Substitutions in a nanobody against a KTSC domain protein

The target, a KTSC domain-containing protein from Burkholderiaceae: MQRYDDPDENSTVIGYEIFQEAIRVYFRDGSAYLYNYFTPRPEKVERLKLLAVAGDGLHTYIAQAVRHRYAMKIR

The starting nanobody: QVQLQESGGGLVQAGGSLRLSCAASGTITSSNIMGWYRQAPGKQREWVAGILPSGSTAYADFVKGRFTISRDNAKNTVFLQMNSLKPEDTAVYYCNRKDLYSASPTGPWGKGTQVTVSS

The predicted pose of the binder on its target:
Amino acid sequence: MQRYDDPDENSTVIGYEIFQEAIRVYFRDGSAYLYNYFTPRPEKVERLKLLAVAGDGLHTYIAQAVRHRYAMKIR
Amino acid sequence: QVQLQESGGGLVQAGGSLRLSCAASGTITSSNIMGWYRQAPGKQREWVAGILPSGSTAYADFVKGRFTISRDNAKNTVFLQMNSLKPEDTAVYYCNRKDLYSASPTGPWGKGTQVTVSS
Repeated sequence: MQRYDDPDENSTVIGYEIFQEAIRVYFRDGSAYLYNYFTPRPEKVERLKLLAVAGDGLHTYIAQAVRHRYAMKIR
Repeated sequence: QVQLQESGGGLVQAGGSLRLSCAASGTITSSNIMGWYRQAPGKQREWVAGILPSGSTAYADFVKGRFTISRDNAKNTVFLQMNSLKPEDTAVYYCNRKDLYSASPTGPWGKGTQVTVSS
């Protein structure tokens, strides 16, 4: 798990893991979700990867643009 | 070890354009994400734009379609085309490299290039 560093969103997203066609996101409440090219689709997954690495607005983008469109809830 | 060198900054009037370049001294691999950041005096460094190895791009909300990131893998160079510049874009601009799949939190930073936008 790579640590997510965003001072403005530090309370919600804590980490992520990047795969070729997916990203797994870990939240402070202990939940984790997988987002892949099937759900919510390639363009959103690629933006999730970029925001995760940038440390900028990942939680906000999930909440506003992705909502509950995950492929799998891991935890 | 990869060294980054930013260039292309300068003084421009509001509404003007600049093209920033980021040359890498070593090979930028197919697992590297490249990004542009900026830092104004007394503020934290903030992300501006990023480009994945796949060619997919993303931008900070304040960009609002004014900037375009691109890369030339043959020349190990990343560009930031900045159009419709505003005084609030005044900052030192940095490029950065990070391995997409590594557990490491950071890649190498460049020295930065000053962009000054007058009103």

The site centres on a helical stretch of the target, where hydrophobic L50, L51, V53 and A54 lie near charged E43, E46, R47 and K49. Strand residues I18 and F19 and loop residues Q2, Q20 and D56 complete it. The starting binder meets the helix mainly through CDR1, CDR2 and framework W47, while CDR3 reaches target V53, I18 and Q2. Numbering is sequential along each chain, with no antibody scheme applied.

All structures and binding effects here are evaluated in silico rather than measured. Each mutant is built on and compared with the incumbent, the best design so far. Substitutions always refer to the binder.

1. Problem: Binder T57, in CDR2, only grazes target L50. What does T57Y do? Solution: It is expected to enhance affinity and becomes the incumbent. Y57 forms a backbone hydrogen bond to target R47. Any residue can offer a backbone, so the ring's contribution is probably indirect, perhaps steadying this part of CDR2.

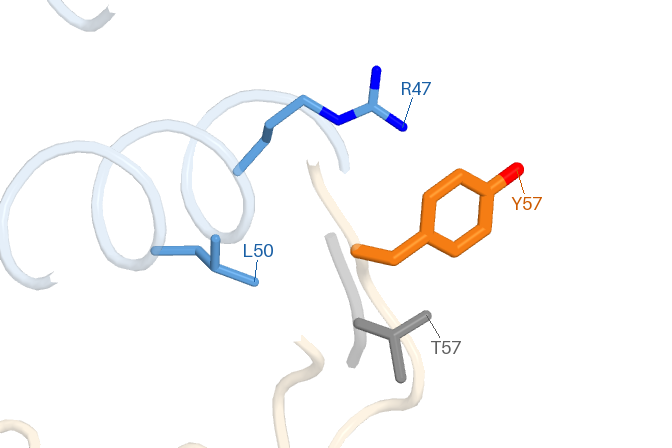
T57Y with target R47 and L50; in close-ups the old side chain is gray, the new one orange and the target blue. Each close-up shows one of several predicted models, with close polar atoms joined by dashes; the text counts only contacts that most of the models share.

2. Problem: In CDR2, binder G50 skims target L50, and binder L52 rests against target E46 and L50. How does G50L/L52T fare? Solution: The pair is predicted to be harmless but no better, so the incumbent stays. The new leucine reaches target L50, V53 and A54, while T52 keeps only target L50. Binder W47 trades its contact with target L51 for a hydrogen bond to target D56, and CDR3 gains contacts with target Q2 and Q20. Gains and losses may cancel.

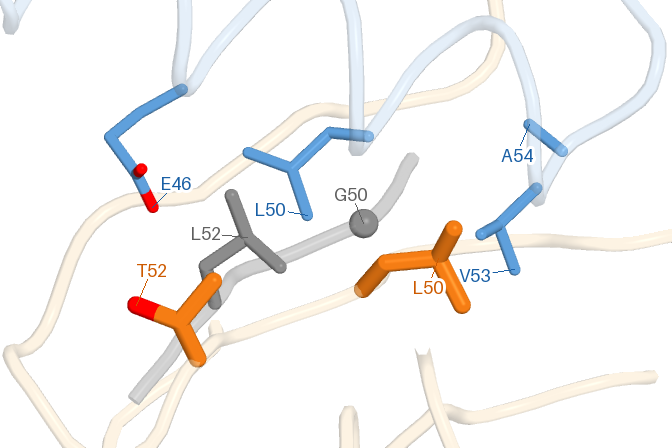
G50L/L52T with target E46, L50, V53 and A54.

3. Problem: Binder S56, in CDR2, makes only glancing contact with target E46 and L50. What follows from S56I? Solution: This is a better predicted binder, and I56 is carried forward. It lies against target E43, E46 and R47, and binder L100 picks up target K49. Glutamate and arginine carry their charges on hydrocarbon stems, which isoleucine can plausibly cover better than serine can.

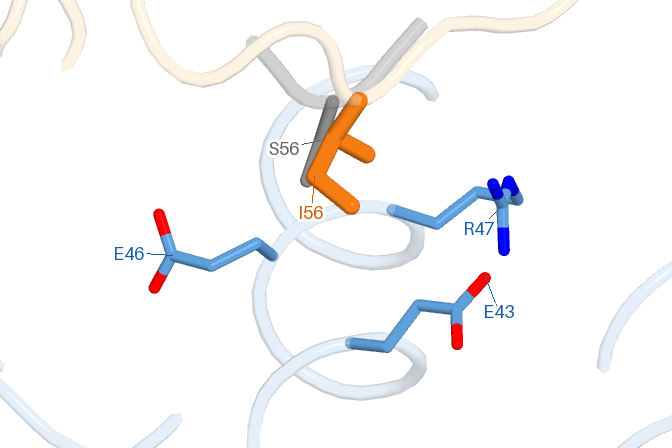
S56I with target E43, E46 and R47.

4. Problem: Binder Y57 hydrogen bonds to target R47 through its backbone. What happens when Y57F removes its hydroxyl? Solution: Predicted affinity is about unchanged, and tyrosine stays. F57 keeps the backbone bond, and binder L100 gains contact with target I18. The hydroxyl appears dispensable, which suggests that tyrosine's advantage lies in its ring.

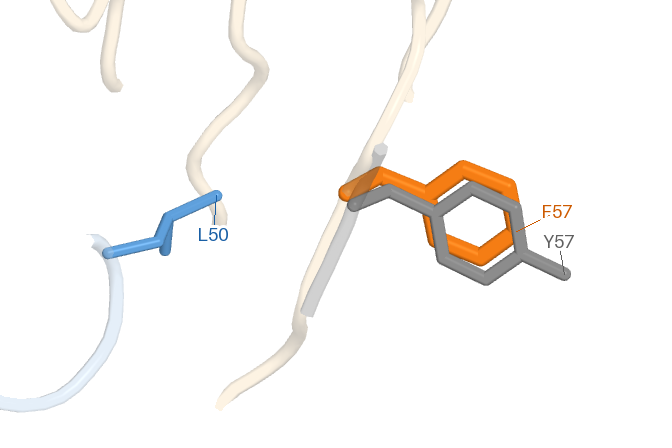
Y57F with target L50.

5. Problem: Binder G50 has no side chain and hardly meets target L50. What is the effect of G50V? Solution: It is expected to reduce affinity sharply and is discarded. No reliable complex emerges, so there are no contacts to read. Size alone is an unlikely explanation, since leucine was tolerated here alongside L52T. Valine's branching next to the backbone may fit badly, or this position may accept a side chain only when binder residue 52 shrinks.

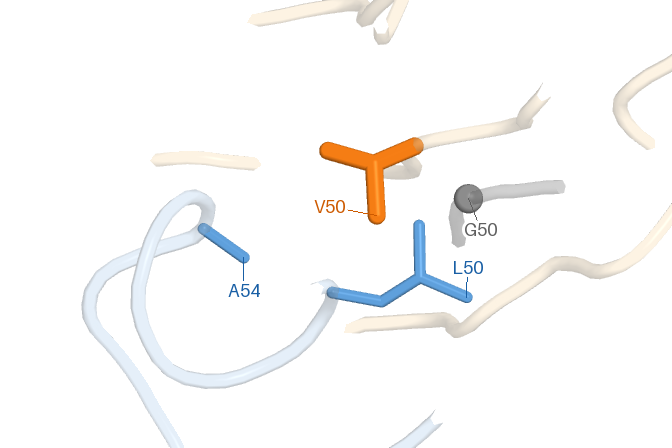
G50V with target L50 and A54.

6. Problem: Binder I33, in CDR1, sits against target L50 and V53. How does its isomer perform in I33L? Solution: The substitution is predicted to be helpful, and this mutant takes over as incumbent. L33 touches the same two residues, so the contacts do not explain the gain. Leucine branches farther from the backbone and may fit this hydrophobic patch a little differently.

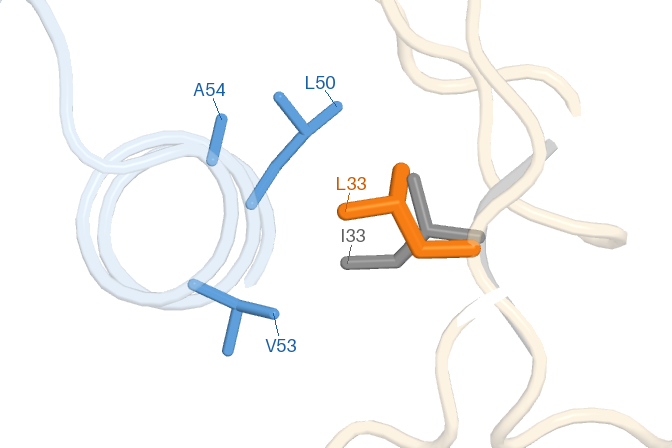
I33L with target L50, V53 and A54.

7. Problem: Binder L33 contacts target L50 and V53, while G107 in CDR3 has no lasting contact with the target. What comes of L33I/G107D? Solution: The mutant is predicted to bind about as well, and the incumbent holds. I33 meets the same partners, D107 finds none, and binder L100 loses target V53. Either aspartate offsets the return to isoleucine, or leucine's advantage is modest; the pair cannot tell us which.

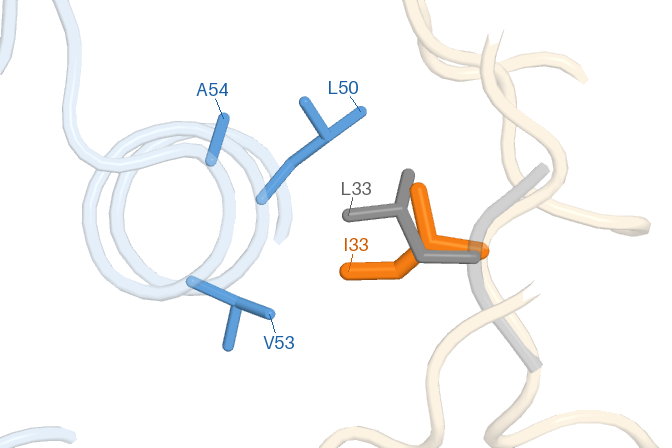
L33I with target L50, V53 and A54.

8. Problem: Binder A103, in CDR3, brushes target Q2. What does A103P bring? Solution: It is predicted to be harmless, with no gain, and is not adopted. P103 makes fuller contact with target Q2. Proline restricts a loop's backbone, but neither that nor the closer approach to the target's N-terminus seems to count for much here.

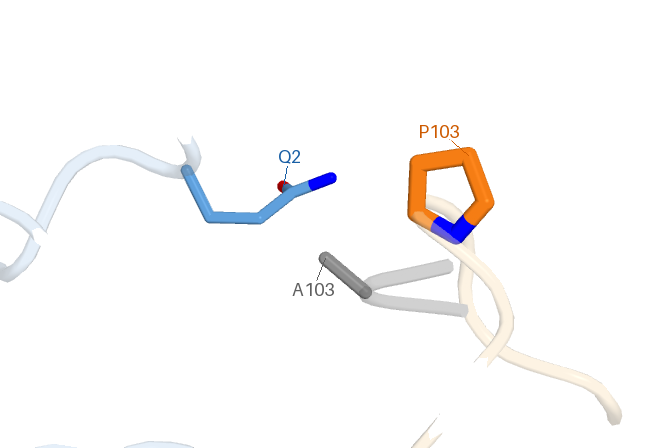
A103P with target Q2.

9. Problem: In the incumbent's CDR3, S102 has no persistent partner and A103 lightly touches target Q2. How does S102K/A103P compare? Solution: Expected affinity stays about level, so the incumbent remains. K102 finds no partner, P103 lies against target Q2, and binder Y101 gains target F19 and Q20. Extra contacts at this edge evidently need not improve the prediction.

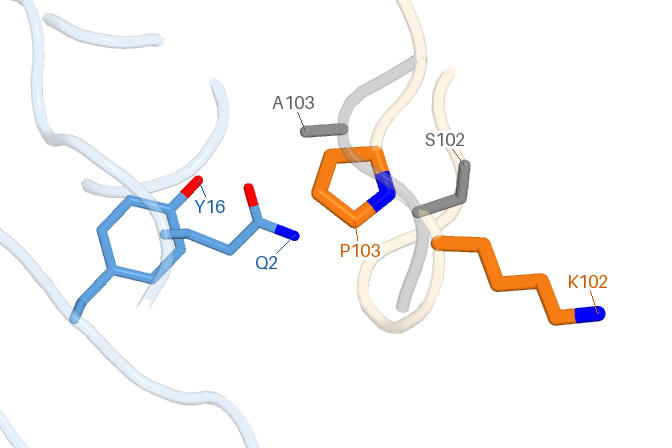
S102K/A103P with target Q2 and Y16.

10. Problem: Binder L33 rests on target L50 and V53, and binder L100, in CDR3, on target K49 and V53. What is the result of L33M/L100W? Solution: This is a poorer predicted binder and is set aside. M33 keeps target L50 but exchanges target V53 for A54. W100 retains both partners, adds target I18 and makes a backbone hydrogen bond to target Q2. Flexible methionine or bulky tryptophan could disturb the fit around target V53, but neither is tested alone.

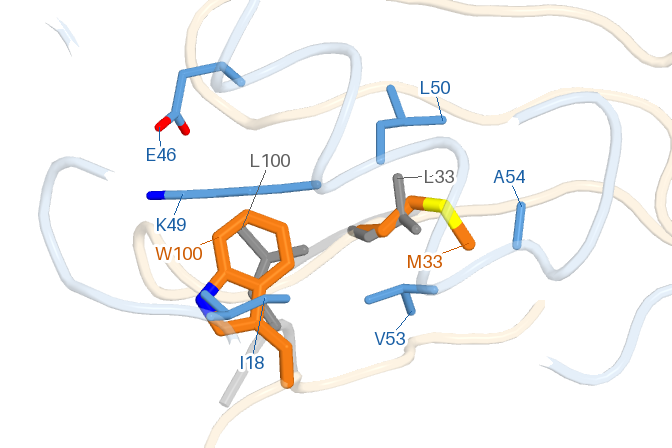
L33M/L100W with target I18, E46, K49, L50, V53 and A54.

11. Problem: Binder Y57 engages target R47 through its main chain. How does Y57K fare? Solution: It is predicted to be harmful, and Y57 is retained. The backbone bond survives, but neighbouring binder A58 loses target L51. A flexible lysine may support this segment less well than an aromatic ring, and its positive charge may be unwelcome near target R47.

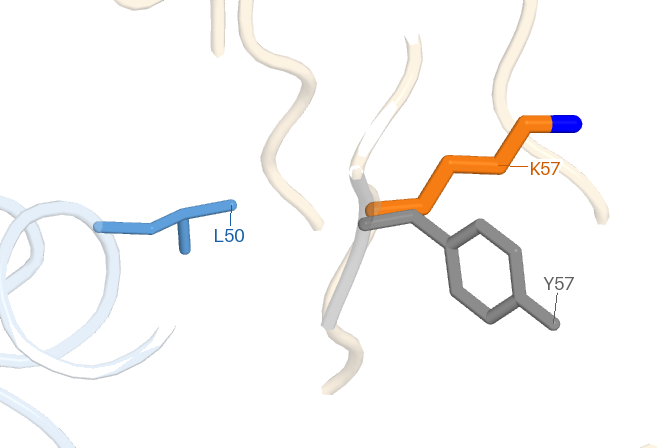
Y57K with target L50.

12. Problem: Binder S102 makes no lasting contact with the target. What does S102K do by itself? Solution: Predicted binding hardly moves, and the incumbent stands. K102 also lacks a partner, although binder K98 gains a hydrogen bond to the backbone of target V53. Position 102 may be largely exposed to solvent, where either polar residue would serve.

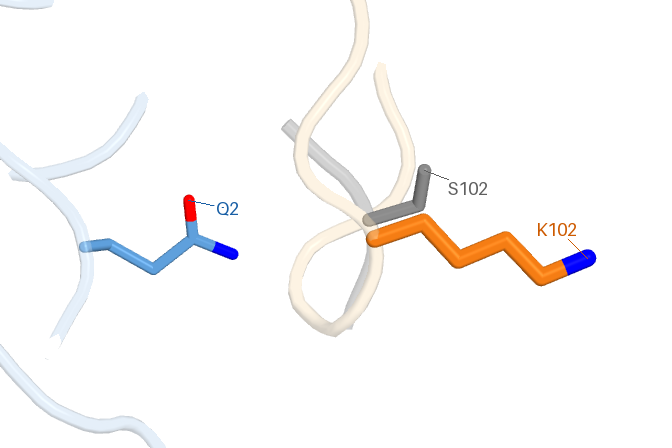
S102K with target Q2.

13. Problem: In CDR2, binder I51 only skims target L50, while binder I56 covers target E43, E46 and R47. What happens with I51D/I56T? Solution: The pair is expected to reduce affinity greatly and is dropped. It yields no dependable binding arrangement. Isoleucine at position 51 usually faces a nanobody's core, where a charge is costly, and threonine offers less hydrophobic surface at position 56. Either or both could be responsible.

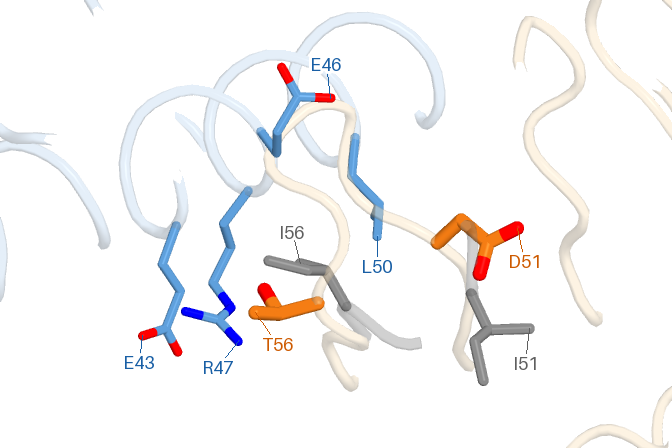
I51D/I56T laid onto the earlier design's pose, with target E43, E46, R47 and L50.

14. Problem: Binder Y57 has its backbone bond to target R47. With I56 and L33 now present, what does the reversion Y57T do? Solution: It gives a poorer predicted binder, so tyrosine stays. T57 also makes the backbone bond, but binder A58 loses target L51 and binder L100 loses target K49. The bond alone therefore cannot explain tyrosine's advantage. Threonine and lysine both lose the A58 contact, suggesting that a ring helps seat its neighbour.

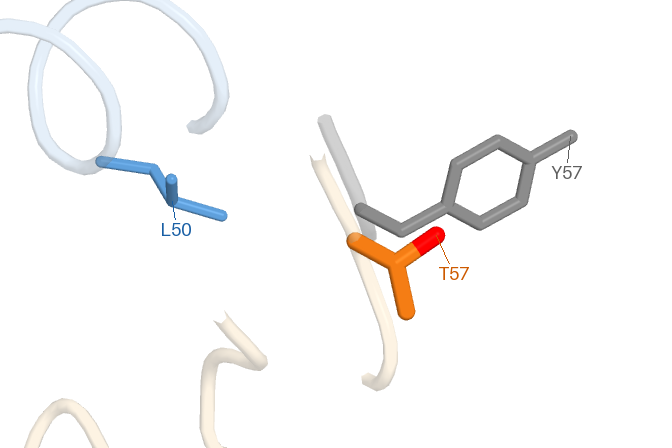
Y57T with target L50.

15. Problem: Binder P53, in CDR2, has no regular contact with the target, and binder A103 grazes target Q2. What follows from P53L/A103P? Solution: The pair is predicted to be helpful and becomes the incumbent. L53 has no partner, P103 still only grazes target Q2, and binder Y101 gains target F19 and Q20. Those Y101 contacts also appeared in mutant 9 without benefit, so the contacts do not explain the result. Because A103P alone was neutral, the gain probably needs P53L, alone or in combination, perhaps through a relaxed CDR2 backbone.

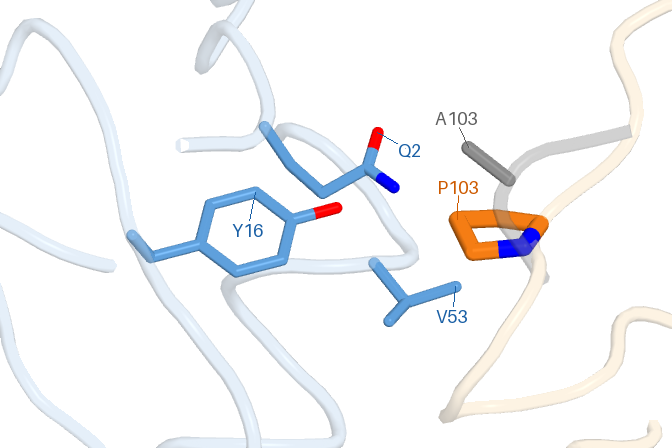
A103P with target Q2, Y16 and V53.

16. Problem: Binder I56 spans target E43, E46 and R47. What is the effect of I56A? Solution: It is expected to reduce affinity, and isoleucine is kept. A56 reaches only target E46. Binder S54 gains a hydrogen bond to that glutamate and binder L100 gains target I18, but these apparently do not compensate. Like serine, alanine seems too short to cover the patch.

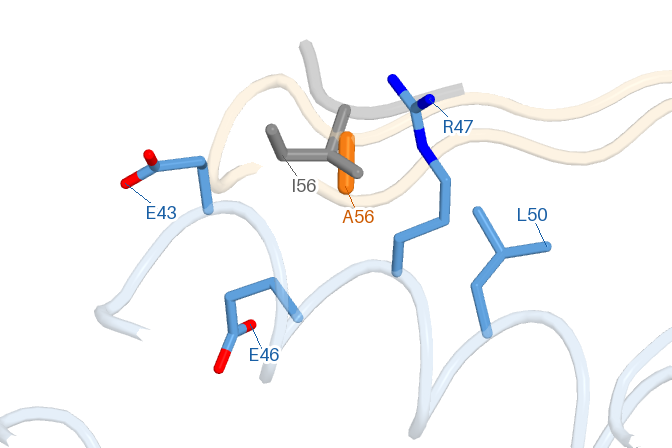
I56A with target E43, E46, R47 and L50.

17. Problem: Binder I56 lies across the same three charged residues, target E43, E46 and R47. How does I56H perform? Solution: It is a far poorer predicted binder and is not kept. H56 contacts the two glutamates but loses the arginine. Binder L52, A58 and Y101 lose target E46, L51 and F19 respectively, while binder L33 gains target A54. A flat, polar ring seems a poor replacement for an aliphatic chain here, and may shift the whole interface.

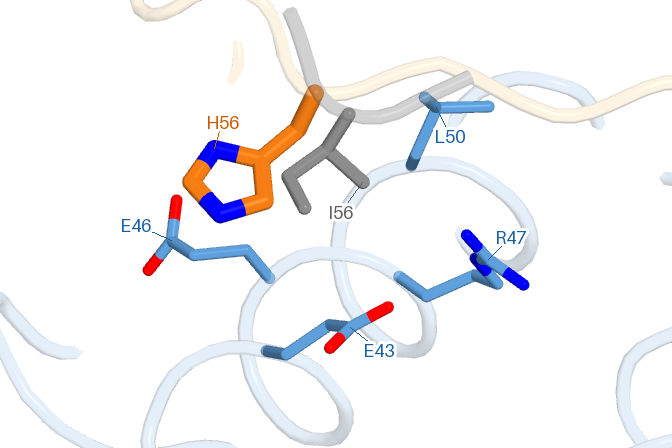
I56H with target E43, E46, R47 and L50.

18. Problem: Binder G50 still makes only faint contact with target L50. What does G50V do now that L33, L53 and P103 are in place? Solution: It is again predicted to be very harmful, and glycine stays. Once more no trustworthy complex appears. The same result in two backgrounds suggests a local difficulty in accommodating valine.

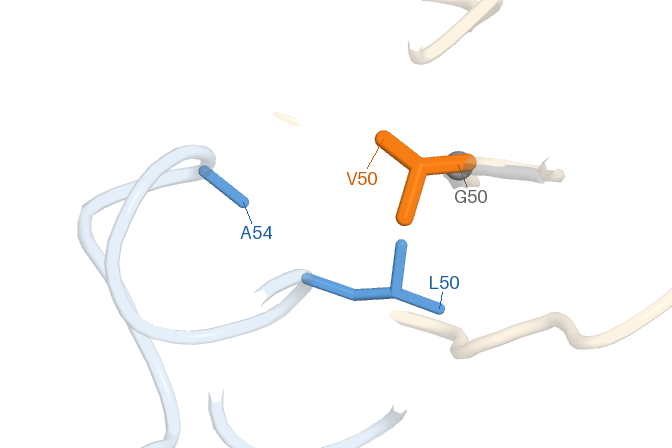
G50V with target L50 and A54.

19. Problem: Binder P103 just brushes target Q2. What comes of P103T? Solution: The substitution is predicted to be harmless without being an improvement, so the incumbent is unchanged. T103 rests against target Q2, and binder S102 forms a backbone hydrogen bond to it. Alanine, proline and threonine perform similarly, suggesting that this position is permissive.

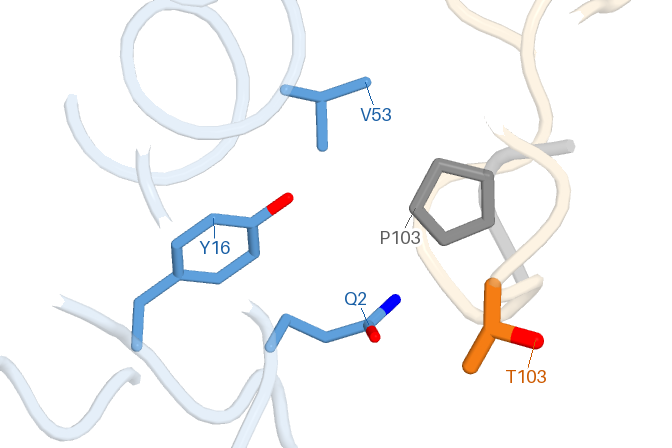
P103T with target Q2, Y16 and V53.

The best design overall is mutant 15, carrying I33L/P53L/S56I/T57Y/A103P. It is a far better predicted binder than the starting nanobody, although its modelled interface is only moderately confident.

Its sequence: QVQLQESGGGLVQAGGSLRLSCAASGTITSSNLMGWYRQAPGKQREWVAGILLSGIYAYADFVKGRFTISRDNAKNTVFLQMNSLKPEDTAVYYCNRKDLYSPSPTGPWGKGTQVTVSS

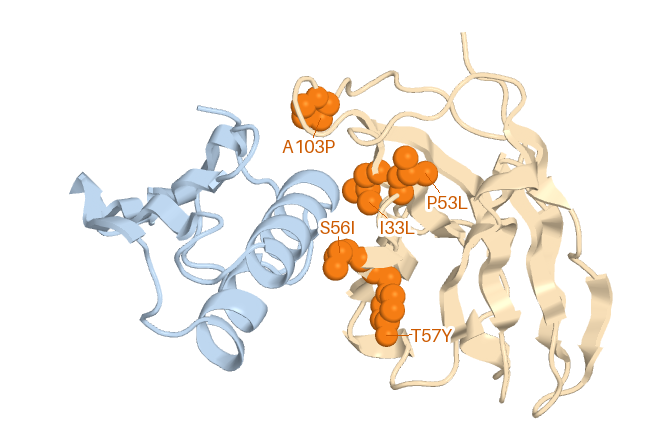
The whole final complex, with the target pale blue, the binder pale orange and the side chains that differ from the start as orange spheres.

The predictions favor hydrophobic cover for the target's helix. Binder L33, W47, L52 and A58 surround target L50, with W47 and A58 also meeting target L51. Binder L33, K98 and L100 gather around target V53, and binder Y101 extends to target I18, F19 and Q20.

The clearest predicted preferences are in the binder's CDR2. Position 56 favors isoleucine, an aliphatic side chain large enough to span target E43, E46 and R47. Position 57 favors an aromatic ring, tyrosine or phenylalanine, and its backbone bonds to target R47. Support is less firm for leucine over isoleucine at binder position 33, and for leucine at binder position 53, which is tested only alongside A103P. Binder positions 102 and 103 tolerate the residues tried, and added contacts with target Q2 bring no predicted gain.

The predictions argue against valine at binder position 50, serine, alanine or histidine at 56, and lysine or threonine at 57. They also disfavor I51D/I56T and L33M/L100W, each judged only as a pair.